# Mutating a minibinder against a phospholipase C/D domain protein

The binder covered a largely helical surface on a phospholipase C/D domain-containing protein from Companilactobacillus, where aromatic and aliphatic side chains lay beside loops bearing lysine and arginine. All structures and binding outcomes described here were computed predictions, not measurements.

Target sequence: MGSRIMHYSMAKVLADKHGYNQEFLLGSIAPDVNKNSKASKALTHFIHGKRNICPESFFEEYGPNLTQFQLGYYLHLLGDKLWLETVFKKYILNNKSYPKAELLEKYYADFTVLNHDLILRYSLSEPNLSFPIVTNVKEIEDTDLPLLVAEFKSDFTVVKNESLKVFNKNDIYQYINDGIKLFESKCF

Starting 64-residue minibinder: QPRPFRGRFRRPPPRHGRARLLRAEIRAVRRLLERYYKNNGNSNSFDFFMEFFISYLEEELEEE

Predicted starting complex, target first:
């Protein structure tokens, strides 16, 4: 999956364009709140089978008239499915470099550099929310959201201006643009 | 692929060399994920990324 900052970048552009609110932005990172087990992450990401993320199942359960939080949640699922089909395939599945653990460490280090770049590029600001917030998504515990937001604020930590080790920035920009277009094609 | 044998499967079992390489890769990625959890407390999406990759490798191993 893309980073929380990548999802938030998509959400920021859509919110500015379509007048969505802070609950939309929160929804765009909410599926990542469930960090305790693989089964919990599968539930929050609407996974069918081994690795098939199904945004359609989310829309079938909660749509057609999604709340602001639910629209952001839907964006996140679309973004994760798109990531698996594009960036993950290009950089992980089709990459013949070995050993893979060393490659993944470089990818992880690159996320911090990319997050800093994206915060500047998309003029992202830390969330400013008053809790409690009712999600209306049964896969998410409403009481976990303050902890998620606190953790997400750490993603705004200033990072050294370093060169990327593995990722091409243009592929990440294209991914974000394609995620925005995909969301608009489904919702408009 | 079948494996001809007297007392063996017609379809040969997976090669030991590939299965050994896959197990070694899975172990290495799991160790990376464990170090990540210790340092970050399961707090971001990269652990999910690594779990998806482990799932892919485990499926490949099952086919061996």
């Amino acid at each position: 999956m893309g980073s929380r900052i990548m999802h938030y970048s998509m959400a920021k552009v859509l919110a500015d364009k379509h007048g969505y609110n802070q609950e939309f932005l929160l929804g765009s990172i909410a599926p990542d709140v469930n960090k305790n087990s693989k089964a919990s992450k599968a539930l929050t990401h609407f996974i069918h089978g081994k690795r098939n993320i199904c945004p359609e199942s989310f829309f079938e359960e909660y749509g057609p008239n999604l709340t602001q939080f639910q629209l952001g949640y839907y964006l996140h699922l679309l973004g994760d499915k798109l990531w698996l089909e594009t960036v993950f395939k290009k950089y992980i599945l089709n990459n013949k470099s070995y050993p893979k653990a060393e490659l993944l460490e470089k990818y992880y280090a690159d996320f911090t550099v990319l997050n800093h770049d994206l915060i500047l590029r998309y003029s992202l600001s830390e969330p400013n929310l008053s809790f409690p917030i009712v999600t209306n998504v049964k896969e998410i515990e409403d009481t976990d959201l303050p902890l998620l937001v606190a953790e997400f604020k750490s993603d705004f930590t200033v990072v050294k201006n370093e060169s990327l080790k593995v990722f091409n920035k243009n592929d990440i920009y294209q991914y974000i643009n394609d995620g925005i277009k995909l969301f608009e094609s489904k919702c408009f | 692929q079948p494996r001809p044998f007297r007392g063996r499967f017609r379809r040969p079992p997976p090669r030991h060399g590939r299965a050994r390489l896959l197990r070694a890769e899975i172990r290495a990625v799991r160790r990376l994920l464990e170090r990540y959890y210790k340092n970050n407390g399961n707090s971001n999406s990269f652990d999910f990324f690594m779990e998806f990759f482990i799932s892919y490798l485990e499926e490949e191993l099952e086919e061996e």

From the binder's second helix, V29 and L32 rested against target A101 and L104. Its third helix presented F46, F48, F49, F52 and F53 to a stretch including target M1, I47, F88, L104 and Y108, with acidic side chains forming salt bridges nearby. Each candidate was made from, and compared with, the best design so far.

## E25A + E58D + E59A

The model said E25A + E58D + E59A greatly weakened the interface. Binder E25 had hydrogen-bonded to the target K100 backbone, and E59 had paired with target R51, while E58 had no lasting partner. Alanine could supply neither interaction, a plausible cause, although the variant could not be placed reliably.

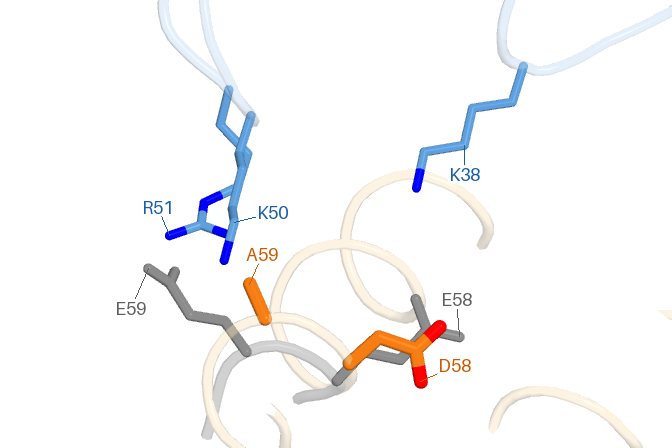
E59A and E58D are overlaid on the earlier pose near target K38, K50 and R51, with old side chains gray, new ones orange and target residues blue. In every panel, a dashed line is a polar contact in that particular model; the discussion ignores those that don't recur across predictions.

## E25M + Y36R + F46L + D47E

With E25M + Y36R + F46L + D47E, the binder's predicted hold was weaker. Previously, E25 had engaged target K100, the Y36 and F46 rings target Y108, and D47 target K41. No dependable arrangement emerged to show which change mattered.

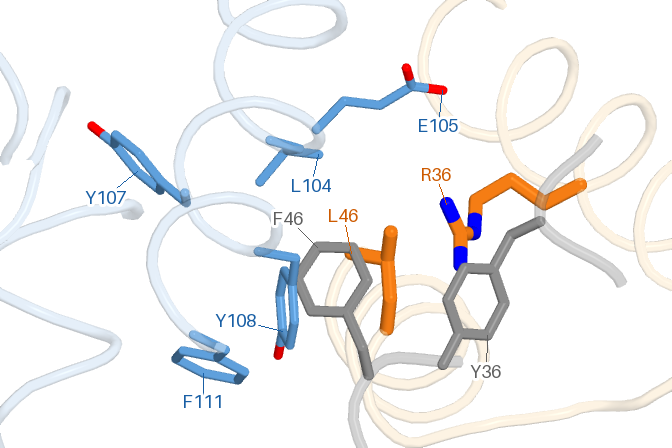
F46L and Y36R are shown beside target L104, Y107 and Y108.

## S45N + F46W + F48D + E62Y

S45N + F46W + F48D + E62Y was expected to bind more weakly. The mutations put a charge where F48 had met target M1 and I47, and removed the acid paired with target K50. Either might have hurt, but the new geometry was uncertain.

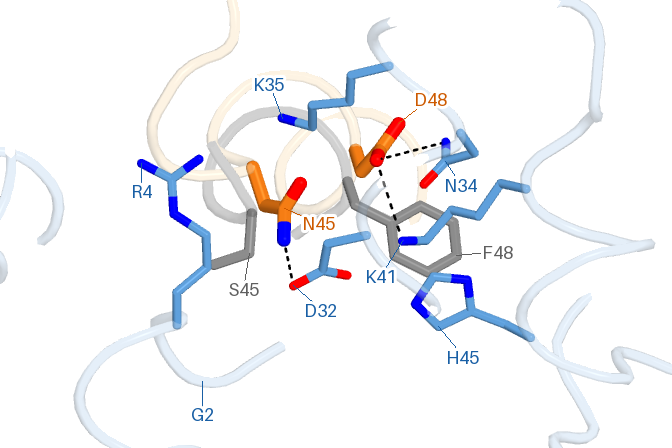
F48D and S45N are shown near target G2, K41 and H45.

## S43T + F46T + F48L + F49D

The modelled complex with S43T + F46T + F48L + F49D was tighter, making this the best design so far. Binder D49 gave up the ring's contacts with target I92 and L104 but hydrogen-bonded to target Y107 and the M1 backbone. T43 gained a hydrogen bond to the target N34 backbone, T46 stayed against target Y108, and L48 kept most of its predecessor's neighbours. Polar bonds may have repaid the lost aromatic bulk, though no mutation was isolated.

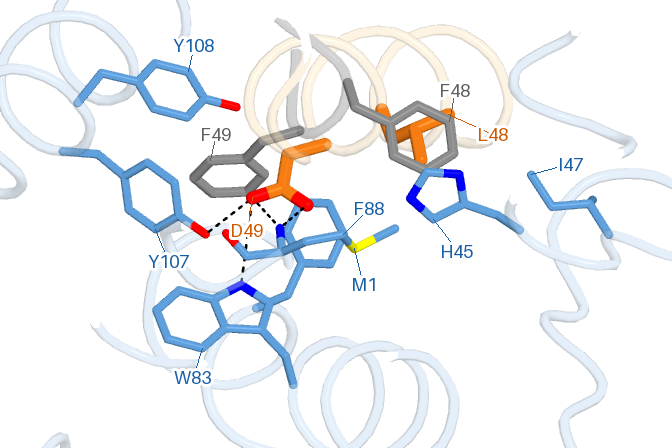
F49D and F48L are shown among target M1, H45, F88, Y107 and Y108.

## R6E

With R6E, the computed interaction was essentially preserved. Neither side chain, on the binder's first helix, engaged the target consistently, and the mutation was not kept.

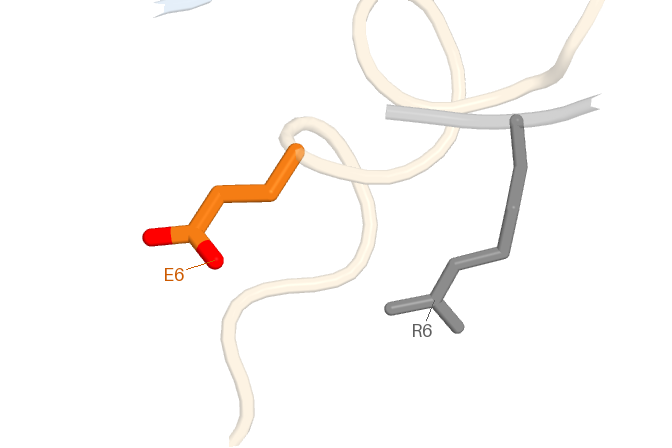
R6E is shown with the old binder overlaid on the new pose and no target residue close enough to draw.

## V29Y + L32K + Y56Q

Predicted affinity for V29Y + L32K + Y56Q fell sharply. Binder V29 and L32 had covered target A101 and L104, and Y56 had lain against target L93. Added bulk and polarity probably suited these nonpolar spots poorly, though the variant's placement was unresolved.

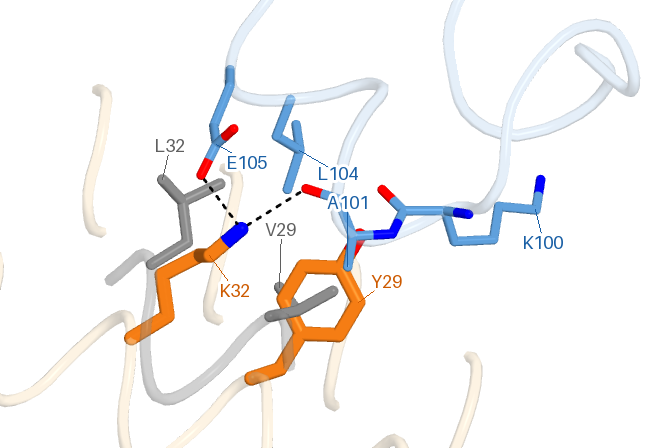
V29Y and L32K are shown facing target A101, L104 and E105.

## N42Y

According to the model, N42Y weakened the interface. In the binder's loop, tyrosine leaned on target K35, which asparagine had only grazed. However, binder D47 lost its salt bridge to target K41, and L32 left target L104, suggesting that the local gain cost more elsewhere.

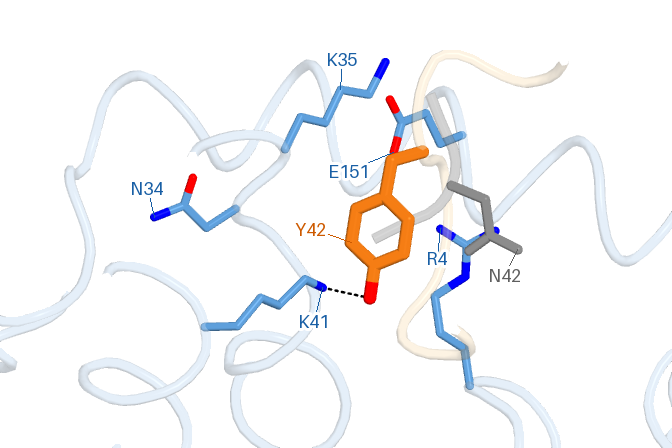
N42Y is shown near target N34, K35 and K41.

## Y37E

With Y37E, the binder's predicted hold was stronger, and the mutation was carried forward. The second-helix tyrosine had lacked a stable partner, whereas glutamate formed a salt bridge with target K41. The binder's Y36 backbone also bonded to target K35, although hydrogen bonds from T46 and D49 to target tyrosines were lost or rearranged. Matching the local positive charge likely explained the gain.

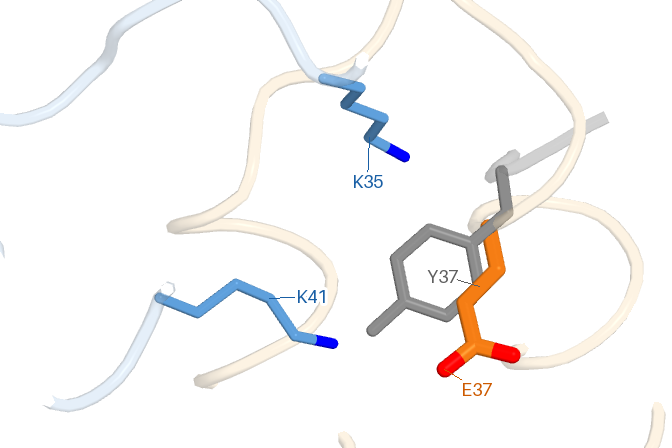
Y37E is shown with target K35 and K41.

## F52D

F52D was expected to bind far more weakly than the best design so far. The third-helix ring had nestled among target M1, I47, R51, I53 and L84. Aspartate paired instead with target K41, and the binder shifted. A salt bridge apparently could not replace filling that largely hydrophobic pocket.

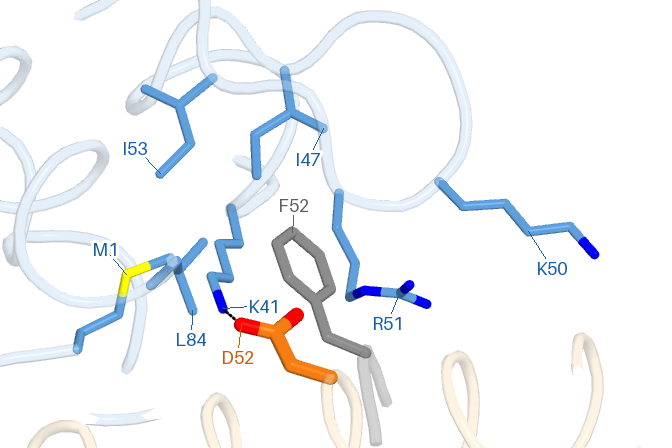
F52D is shown with target M1, K41, I47, I53 and L84.

## E37K + N42W + D49F + F52Q

The modelled complex with E37K + N42W + D49F + F52Q was much looser. Binder K37 lost the bridge to target K41, F49 traded hydrogen bonds for packing, and W42 reached target F111. Of the pocket residues, Q52 retained only target R51. That loss echoed F52D, but blame could not be apportioned.

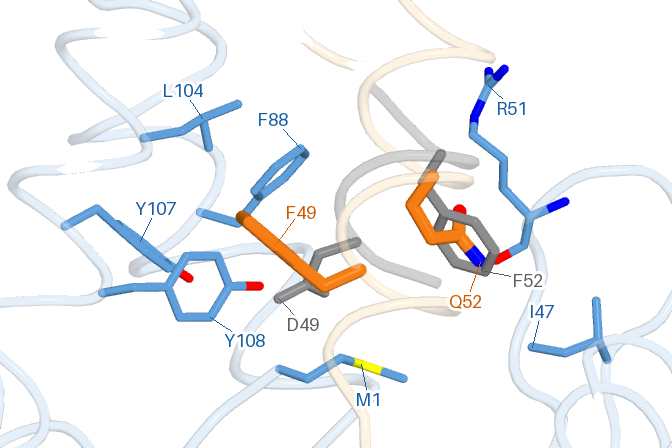
D49F and F52Q are shown among target M1, R51, F88 and Y108.

## N40G + N44V + E59D

With N40G + N44V + E59D, the computed interaction was about the same, and the candidate was set aside. Binder position 40 remained peripheral, V44 added contacts with target D32 and K35, and D59 still paired with target K50 and R51. Charge seemed to matter more than length at position 59.

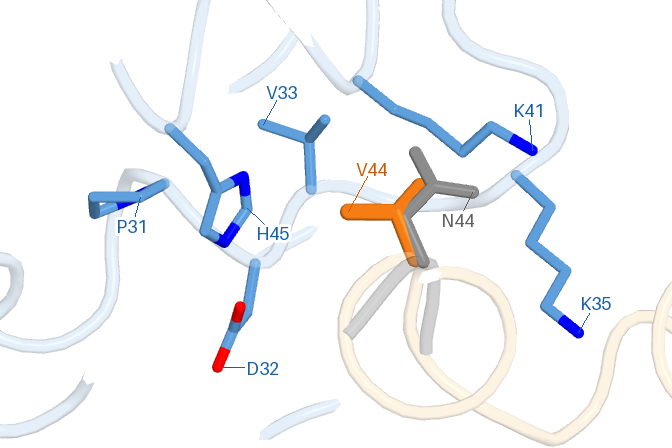
N44V is shown beside target D32, K35 and K41.

## F52K

Predicted affinity for F52K dropped steeply. Lysine hydrogen-bonded to target N52 and the K50 backbone but abandoned target M1, I47, I53 and L84. With both charges faring badly, losing the nonpolar ring was the likeliest common cause.

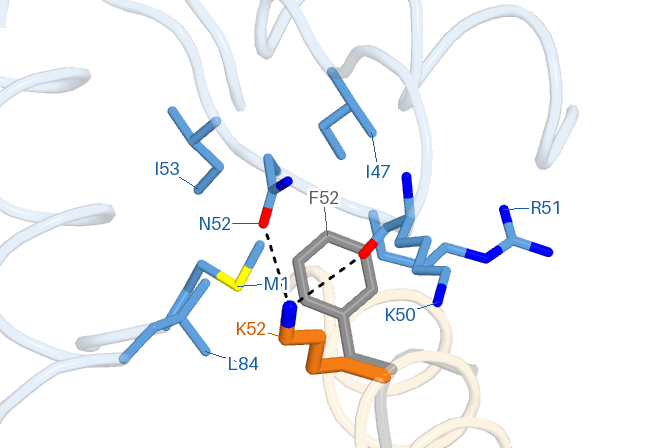
F52K is shown near target I47, K50, R51 and N52.

## S45H

The model indicated that S45H weakened the interface. Early in the binder's third helix, serine had hydrogen-bonded to target D32 and H45. The new histidine still touched target M1 but made neither bond, perhaps being too large for this polar niche.

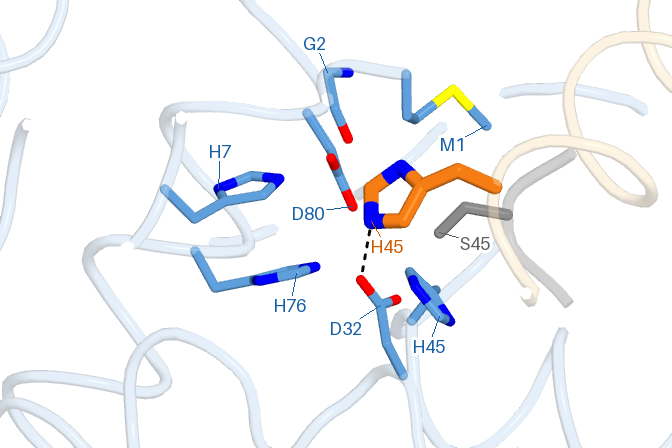
Binder S45H is shown among target M1, D32 and H45.

## E37Q + T43W + L48N + E51Q

With E37Q + T43W + L48N + E51Q, the predicted hold was weaker. Neutralizing binder E37 and E51 removed their bridges to target K41. W43 moved from target R4 and D32 to L147 and E151, while binder N48 retained only target M1. Lost charge pairing and lost packing may both have contributed.

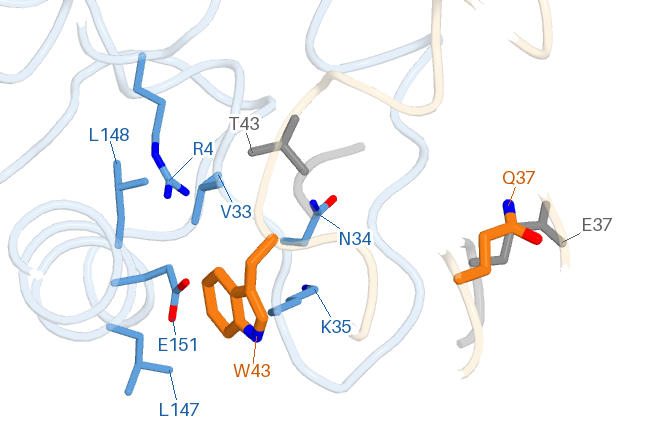
T43W and E37Q are shown with target R4, K35, L147 and E151.

## R3T + R10Q + E25Q

R3T + R10Q + E25Q was expected to bind more tightly and became the best design so far. Binder positions 3 and 10 had no persistent contacts before or after. Q25 kept the bond to the target K100 backbone but left target P99, and binder V29 gained contact with K100. These small changes did not explain the improvement.

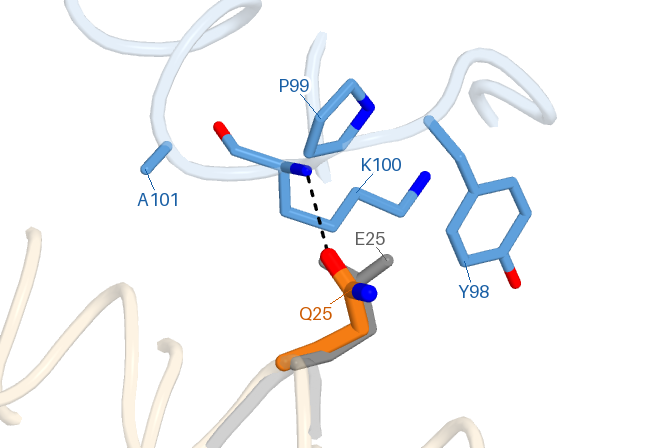
E25Q is shown beside target Y98, P99 and K100.

## R6E + N44V + S45M

The modelled complex with R6E + N44V + S45M was looser, so these mutations were dropped. Binder M45 lay against target Y108 and F111, forfeiting serine's hydrogen bonds, and V44 left target K41. R6E and N44V had appeared in neutral candidates, making S45M the likeliest, though unproven, cause.

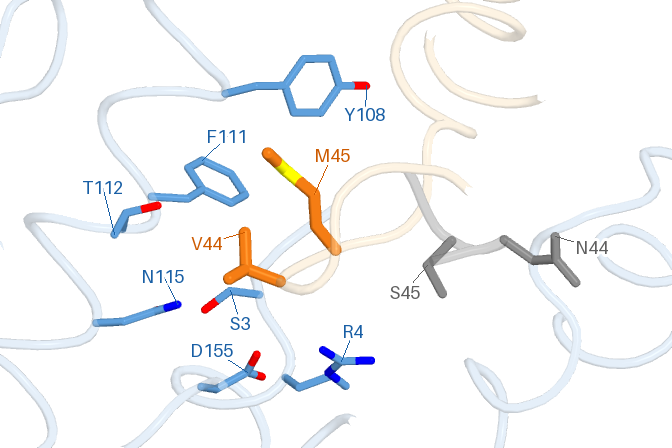
N44V and S45M are shown near target R4, Y108 and F111, with the old binder overlaid on the new pose.

## The overall best design

The best design combined S43T + F46T + F48L + F49D, Y37E and R3T + R10Q + E25Q. Its predicted binding was far better than the starting design's, and its interface was modelled with confidence.

Final sequence: QPTPFRGRFQRPPPRHGRARLLRAQIRAVRRLLERYEKNNGNTNSTDLDMEFFISYLEEELEEE

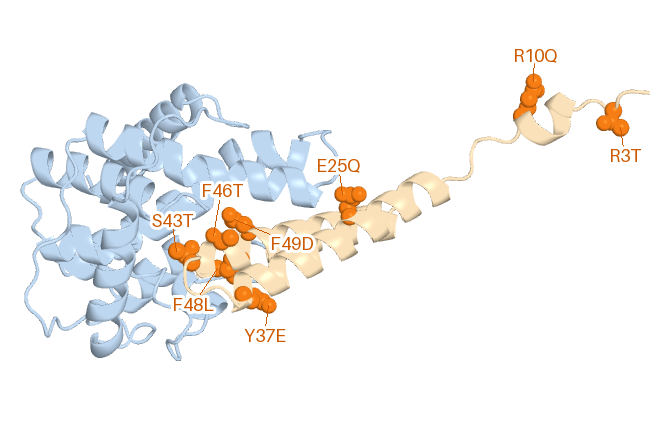
The whole complex is shown with the target pale blue, the binder pale orange and side chains differing from the start as orange spheres.

## What this target wanted from a binder

Most clearly, the predictions favored a nonpolar ring at binder position 52, against target M1, I47, I53 and L84. They also favored a small hydrogen-bonding side chain at 45 and an acid at 37, facing target K41.

Evidence from combined mutations was less direct. It supported aliphatic residues at binder positions 29, 32 and 48, threonines at 43 and 46, aspartate at 49, a hydrogen-bonding residue such as glutamine at 25, and an acid at 59 beside target K50 and R51.

The changes to avoid, by these predictions, were charged or polar replacements for binder F52, bulky residues at 42 or 45, and probably the removal of acids facing the target's lysines.